Side-chain swaps in a minibinder against a VapC family toxin

The starting design was an 82-residue minibinder that laid two helices against a bacterial VapC family toxin from a type II toxin-antitoxin system. Every structure and effect described here was predicted, and none rests on a binding measurement.

Target sequence: MKEYLLDTHTFLWSVSEPSKLSEKASEIIRDVSNVLYLSSASVWEIVIKHSLNRLEKTRHIEDIREFINDCIVQLQVTPLAITVADVLELSKLPYIHKDPFDRILVAQARVHDLTIITKDSSISRYKVRMVW

Starting binder sequence: TVEELLLELSALLNTIADKLEELEKNTDDPRIKKIISDIIKIVFYALSIVRKALHEVFRERRRRRRGRRGRRRRGRRRRRRR

Predicted structure:
Amino acid sequence: MKEYLLDTHTFLWSVSEPSKLSEKASEIIRDVSNVLYLSSASVWEIVIKHSLNRLEKTRHIEDIREFINDCIVQLQVTPLAITVADVLELSKLPYIHKDPFDRILVAQARVHDLTIITKDSSISRYKVRMVW
Amino acid sequence: TVEELLLELSALLNTIADKLEELEKNTDDPRIKKIISDIIKIVFYALSIVRKALHEVFRERRRRRRGRRGRRRRGRRRRRRR
């Protein structure tokens, strides 16, 4: 049994467009012995993008809460709340890039000893395990 | 055991997913690719249900180790009342 943290795009692709996953990411997500986490930060990012009408085709989704909850159930991910300890870990991260959602995912992965499933190669510049 | 059967089921579902991904890669028509992608989503959902079931089996195994003797005593009590 291994534990993985999905980044925001990986979570959405797993639910709606699994063919966009790499072979390795797909294999990990399909392995029923693995535990898959979804951070509250990723949920927050989705809610913000929806509120800003960033996805034109999705602006007709009337209930983003129901959509996100359905995705969580469909993929059977374990929600991972953001703790003070998670946030304090940010103080140990270099400022490699400014995306606050990516930075908190890295912090949580370090605190909880998780491997991040992400296509974003900029994550590899942190001292954190990642896979794609 | 139930655990072994669930793991076997997951292996079969993963074989189906592998073939669907191969088919999707070898199909040029975007409409057919969409249909295959929709089927792959269904297989992912089935695998997630198997994951949930496997977790429940582990939870039940823990409970059984702690509580087996209570059921045996209850059975004897009914027989004595007759």

On the binder's first helix, N14, D18 and E21 made polar contacts with target R30, while S10 touched target V32. On the second helix, I40, K41 and F44 gathered around target P18, and L47, V50, R51 and L54 around target V32. Binder Y45, S48 and K52 faced the target stretch from Q74 to Q76. Each mutant was compared with the parent sequence, meaning the best design up to that point.

1. S48G, in the second helix, gave a predicted gain. The serine had hydrogen-bonded to the backbone of target Q74 and rested against L75 and Q76, whereas glycine only grazed them. Glycine usually costs a helix some stability, so the gain may mean that room at this spot mattered more than the hydrogen bond. The swap was carried forward.

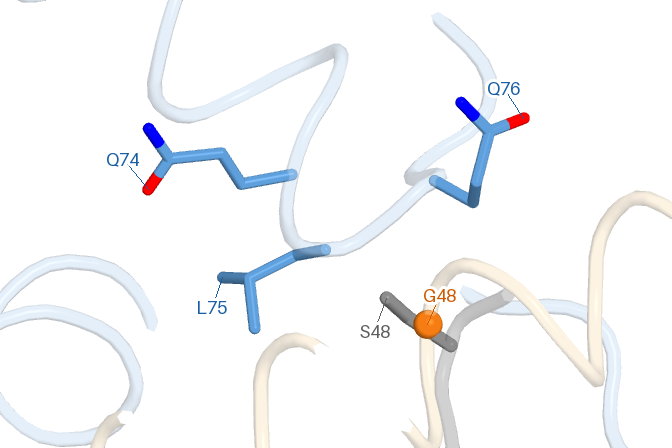
S48G beside target Q74, L75 and Q76, with the old side chain in gray, the new in orange and target residues in blue. Dashes in these pictures mark polar contacts in a single prediction; the description keeps to bonds found in a majority of the models.

2. K41Y, also in the second helix, came out behind in the prediction. Lysine had lain against target S16 and P18, but tyrosine met target Q74 instead, and binder F44 lost touch with target L21. The new contact apparently did not make up for the old ones, and K41 stayed.

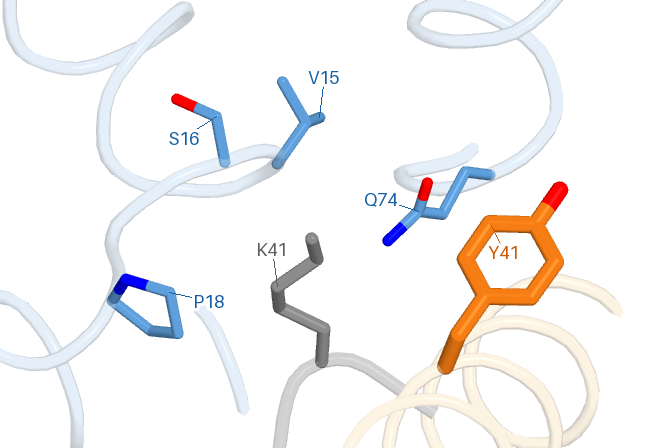
K41Y with target V15, S16, P18 and Q74.

3. With F44Y, V50A and L54A together, the modelled interface deteriorated. Tyrosine added a hydrogen bond to target S26 but gave up target I29. Both alanines scarcely reached target V32, and binder L47 lost that contact too. Uncovering the valine is a plausible cause, although the effects of these second-helix swaps could not be separated. None was kept.

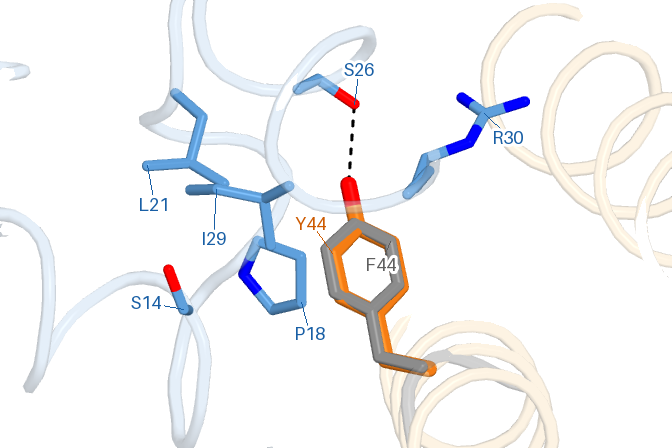
F44Y among target P18, L21, S26, I29 and R30.

4. R51D caused a large predicted loss. From the second helix, arginine had hydrogen-bonded to the backbone of target I29, D31, N34 and L75 while lying against V32 and L36. Aspartate is much shorter and cannot donate such bonds, which may be why the mutant could not be reliably placed on the target.

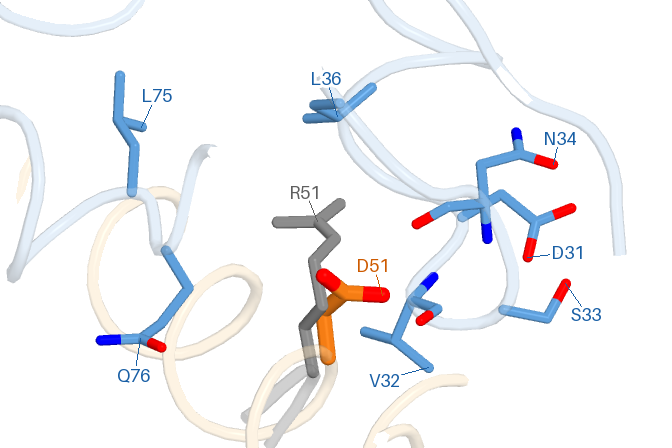
R51D overlaid on the parent's pose, near target D31, V32, N34 and L75.

5. Y45E made predicted binding weaker. Both side chains reached from the second helix to target Q74, so the contacts alone did not explain the difference. A smaller packing surface or the added negative charge may have contributed, and the tyrosine was retained.

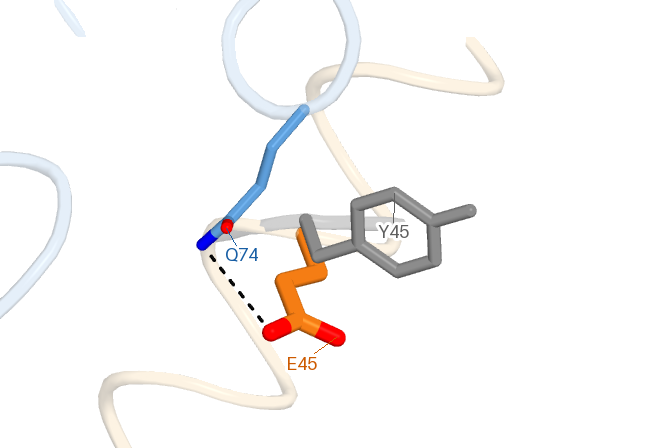
Y45E beside target Q74.

6. The modelled interface improved with E21F, in the first helix. Glutamate had formed a salt bridge with target R30; phenylalanine instead settled against target P18 and S19, and binder E24 gained a hydrogen bond to S19. Aromatic rings pack well on proline, and binder D18 still paired with R30, which probably made the trade affordable. E21F joined S48G in the parent sequence.

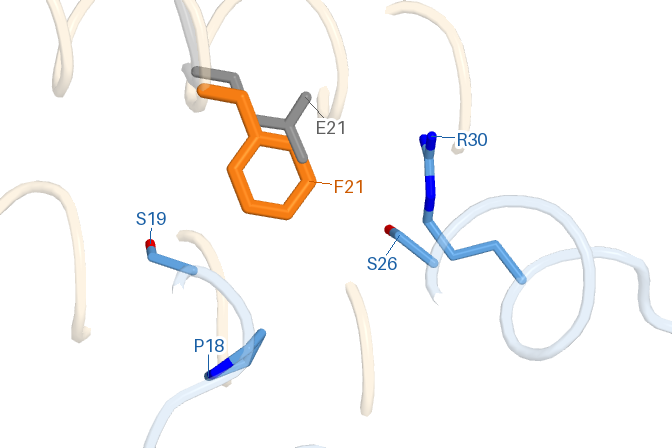
E21F with target P18, S19, S26 and R30.

7. The S10W mutant was far less likely to bind, by the model. The small serine on the first helix had fitted against target V32, and with tryptophan no dependable binding arrangement emerged. There was probably too little room for the bulky ring, and the swap was dropped.

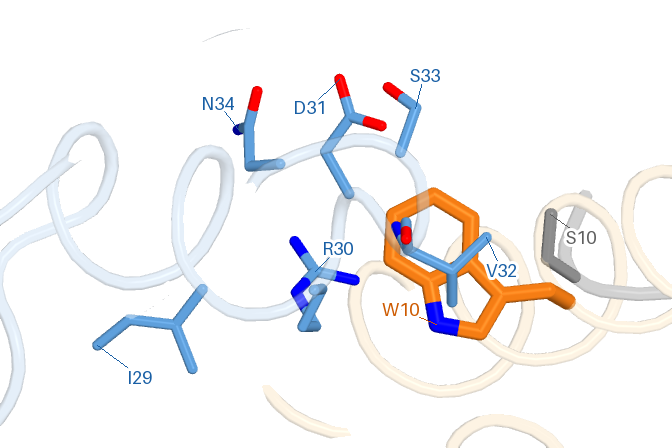
S10W overlaid on the parent's pose, beside target residues I29 to N34.

8. D18N left the prediction essentially unchanged. The salt bridge from the first helix to target R30 became a hydrogen bond, and binder N14 lost its backbone hydrogen bond to the same arginine. A neutral polar partner thus seemed adequate here, but the parent sequence kept D18.

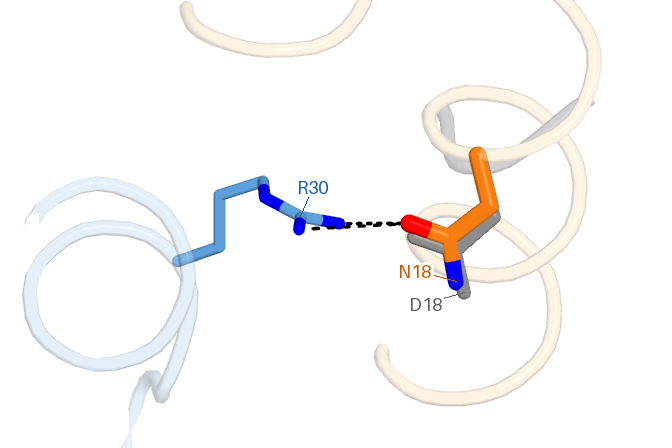
D18N beside target R30.

9. F44N came out far behind in the prediction. Phenylalanine had spanned target P18, L21 and R30, whereas asparagine only brushed S14, P18 and R30. This patch appeared to need a broad nonpolar surface, which a short amide cannot supply.

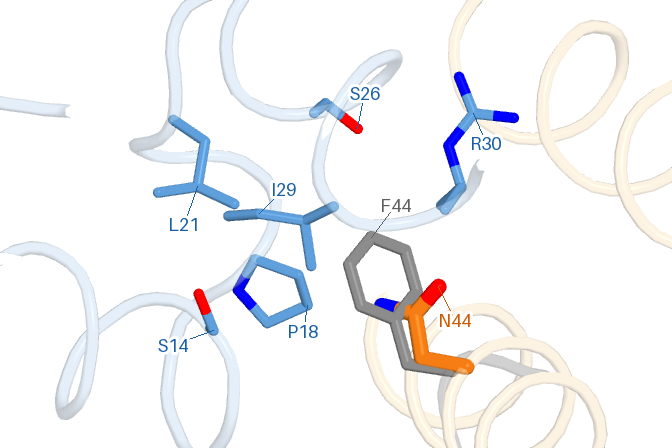
F44N among target S14, P18, L21 and R30.

10. G48M brought a predicted loss. Methionine pressed against target I29, Q74 and L75, but binder N14 stopped packing against target R30, and binder L47 and V50 lost target V32. Together with the earlier gain on removing serine, this suggested that a side chain here props the binder away from more useful contacts. Glycine remained.

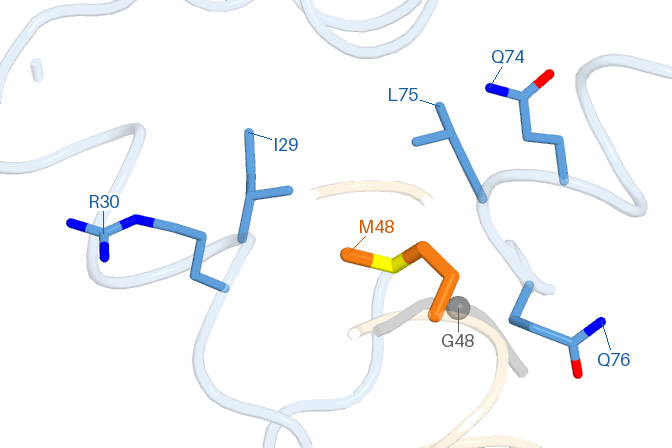
G48M with target I29, R30, Q74, L75 and Q76.

11. Combining I42E, K52L and G75A in the second helix weakened predicted binding. Binder positions 42 and 75 had no lasting contact with the target before or after, and leucine touched target Q76 as lysine had. The contacts did not reveal which swap was responsible, and all were set aside.

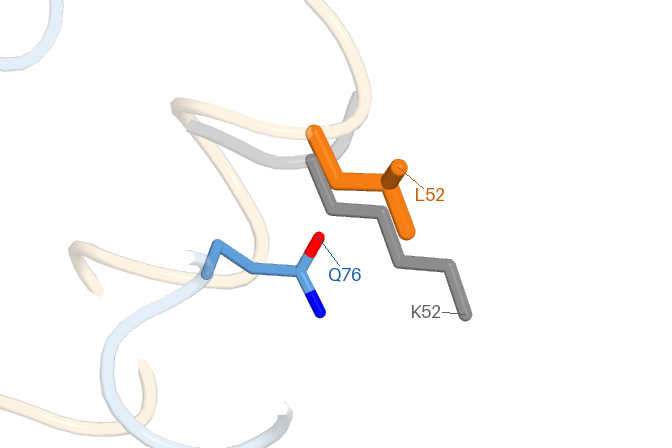
K52L beside target Q76.

12. The modelled interface deteriorated with K52P. Proline still met target Q76 and binder L54 gained a contact with target S33, but binder R51 lost its contact with Q76. Proline lacks the backbone amide hydrogen that a helix uses for bonding, so it may have distorted the turn carrying R51.

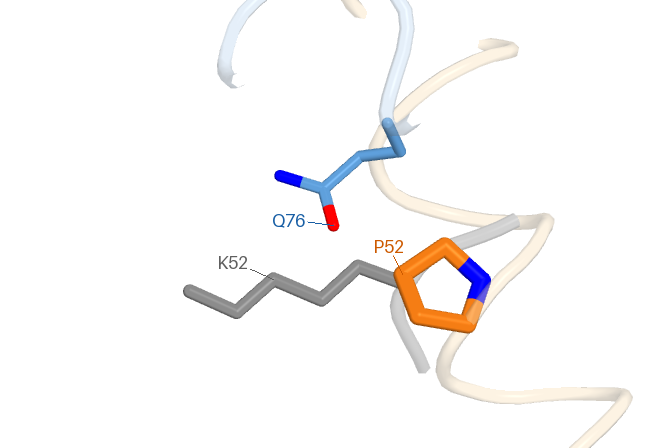
K52P beside target Q76.

13. R51L made predicted binding far weaker, leaving no trustworthy placement of the binder. Leucine could in principle pack against target V32, but its side chain cannot reproduce arginine's hydrogen bonds to the target backbone. The large losses with both aspartate and leucine pointed to a need for arginine's reach and hydrogen-bond donors.

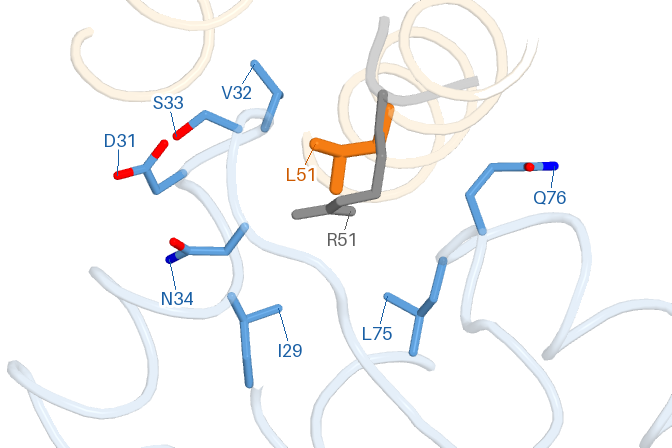
R51L overlaid on the parent's pose, near target I29, D31, V32, N34 and L75.

14. V2I, R81A and R82Q together came out ahead in the prediction. These residues lay at the binder's two ends and made no persistent contact with the target in either form, so the interface offered no explanation. An indirect effect on helix stability or the tail's positive charge was possible, but no single swap could be credited. All three entered the parent sequence.

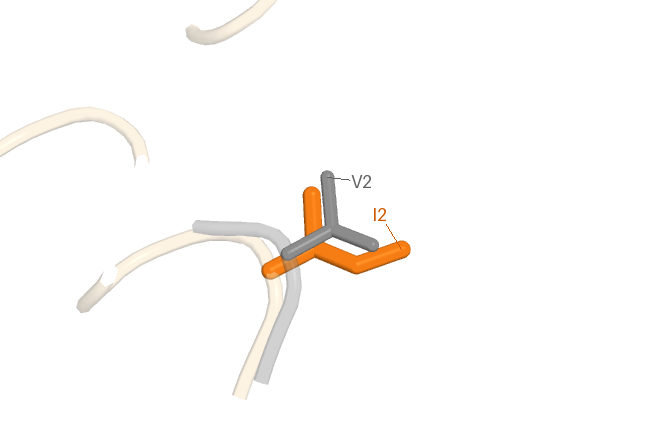
V2I, with no target residue near enough to be drawn.

15. K52L on its own gave a predicted loss. The contact with target Q76 persisted, and binder F44 even gained one with target I29, so lost packing was not an evident cause. Since proline had also fallen behind, lysine's charge or flexibility may suit this polar neighbor. The swap could also have contributed to the loss in mutant 11.

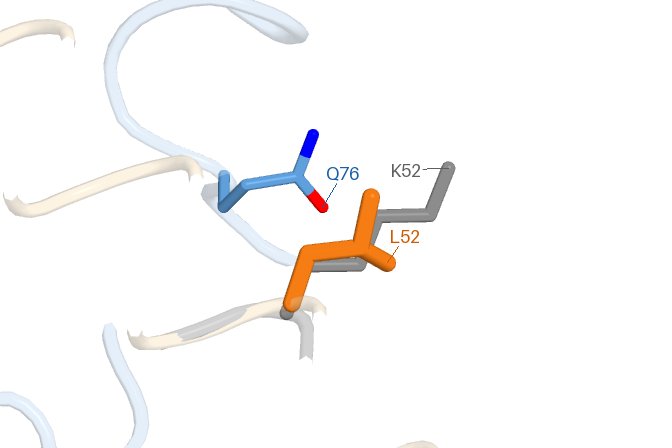
K52L as a single swap, beside target Q76.

16. The mutant carrying K41I, Y45K and R61L was about level with the parent sequence in the prediction. Isoleucine stayed against target S16 and P18, though without lysine's hydrogen bond to the S16 backbone. Binder K45 still met target Q74, and binder position 61 stayed clear of the interface. Set beside K41Y, this suggested that packing on S16 and P18 mattered more than charge, although the swaps could have offset one another. They were not adopted.

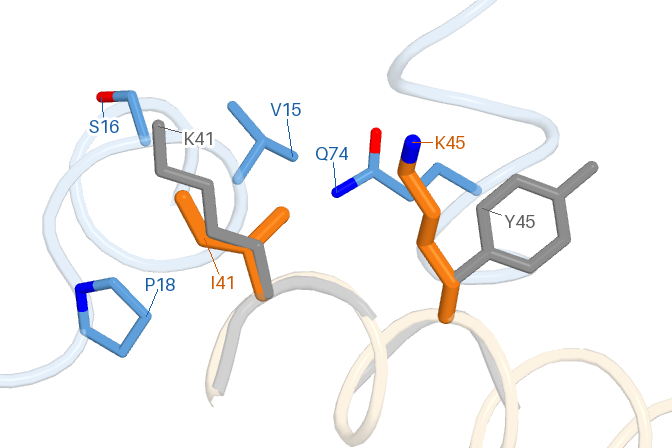
K41I and Y45K with target V15, S16, P18 and Q74.

17. I40F, in the second helix, made the design less likely to bind, by the model. The new ring touched target P18 as isoleucine had, but binder F21 lost that proline and binder E24 lost its hydrogen bond to target S19. The two phenylalanines probably competed for the same surface, and I40 stayed.

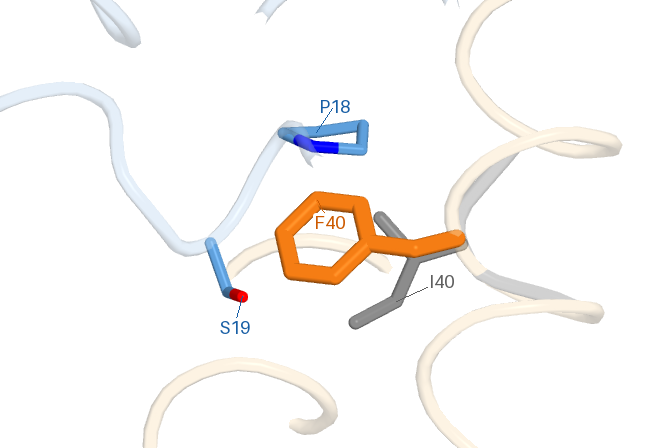
I40F beside target P18 and S19.

18. Y45W produced no appreciable predicted change. Tryptophan leaned on target Q74 just as tyrosine had, and the larger ring found no additional partner. The parent sequence kept Y45.

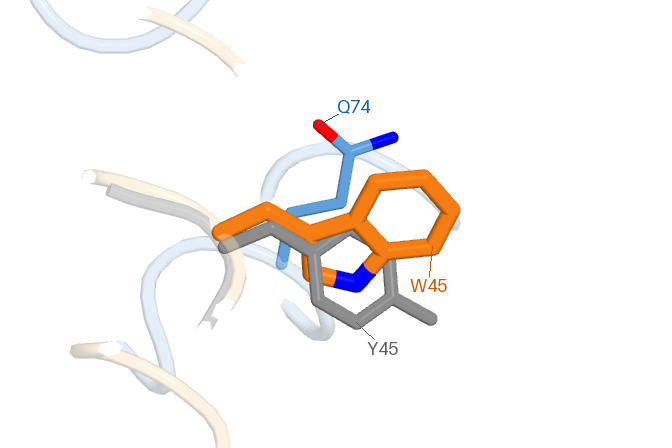
Y45W beside target Q74.

The best design was mutant 14, which carried V2I, E21F, S48G, R81A and R82Q and came out far ahead of the starting design in the prediction. Its confidently modelled interface also included binder A17 against target R30, binder H55 hydrogen-bonded to the backbone of target V32, and binder F58 against target M1.

Final binder sequence: TIEELLLELSALLNTIADKLFELEKNTDDPRIKKIISDIIKIVFYALGIVRKALHEVFRERRRRRRGRRGRRRRGRRRRRAQ

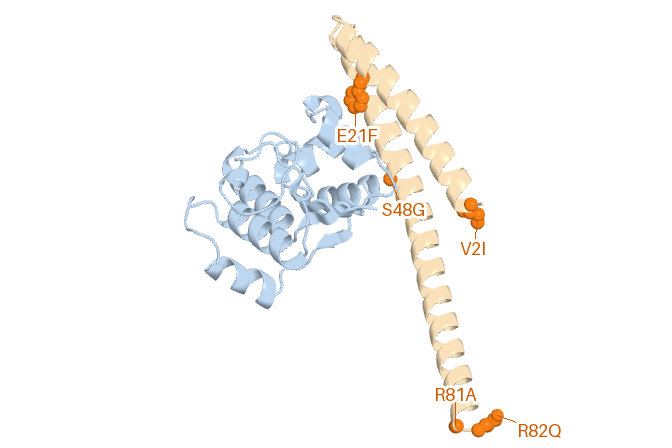
The final complex, with the target in pale blue, the binder in pale orange and side chains that differ from the start as orange spheres.

Against this target, the predictions favored a binder anchored by arginine at position 51, bonding to the target backbone, and phenylalanine at 44, covering target P18, L21 and R30. They preferred an aromatic ring at binder position 21 and the more compact isoleucine at 40, which together shared target P18. Target R30 was met by polar partners at binder positions 14 and 18, with aspartate or asparagine serving at 18. Target V32 was covered by binder L47, V50 and L54, though their individual contributions were not isolated.

The predictions also favored small residues where the chains came close, namely serine at binder position 10 and glycine at 48, along with lysine at 52 and a side chain at 41 that stayed on target S16 and P18. Binder position 45 accepted tyrosine or tryptophan. The changes to avoid, by the model, were bulk at 10, 40 or 48, tyrosine at 41, a short polar residue at 44, glutamate at 45, leucine or proline at 52, and loss of the arginine at 51.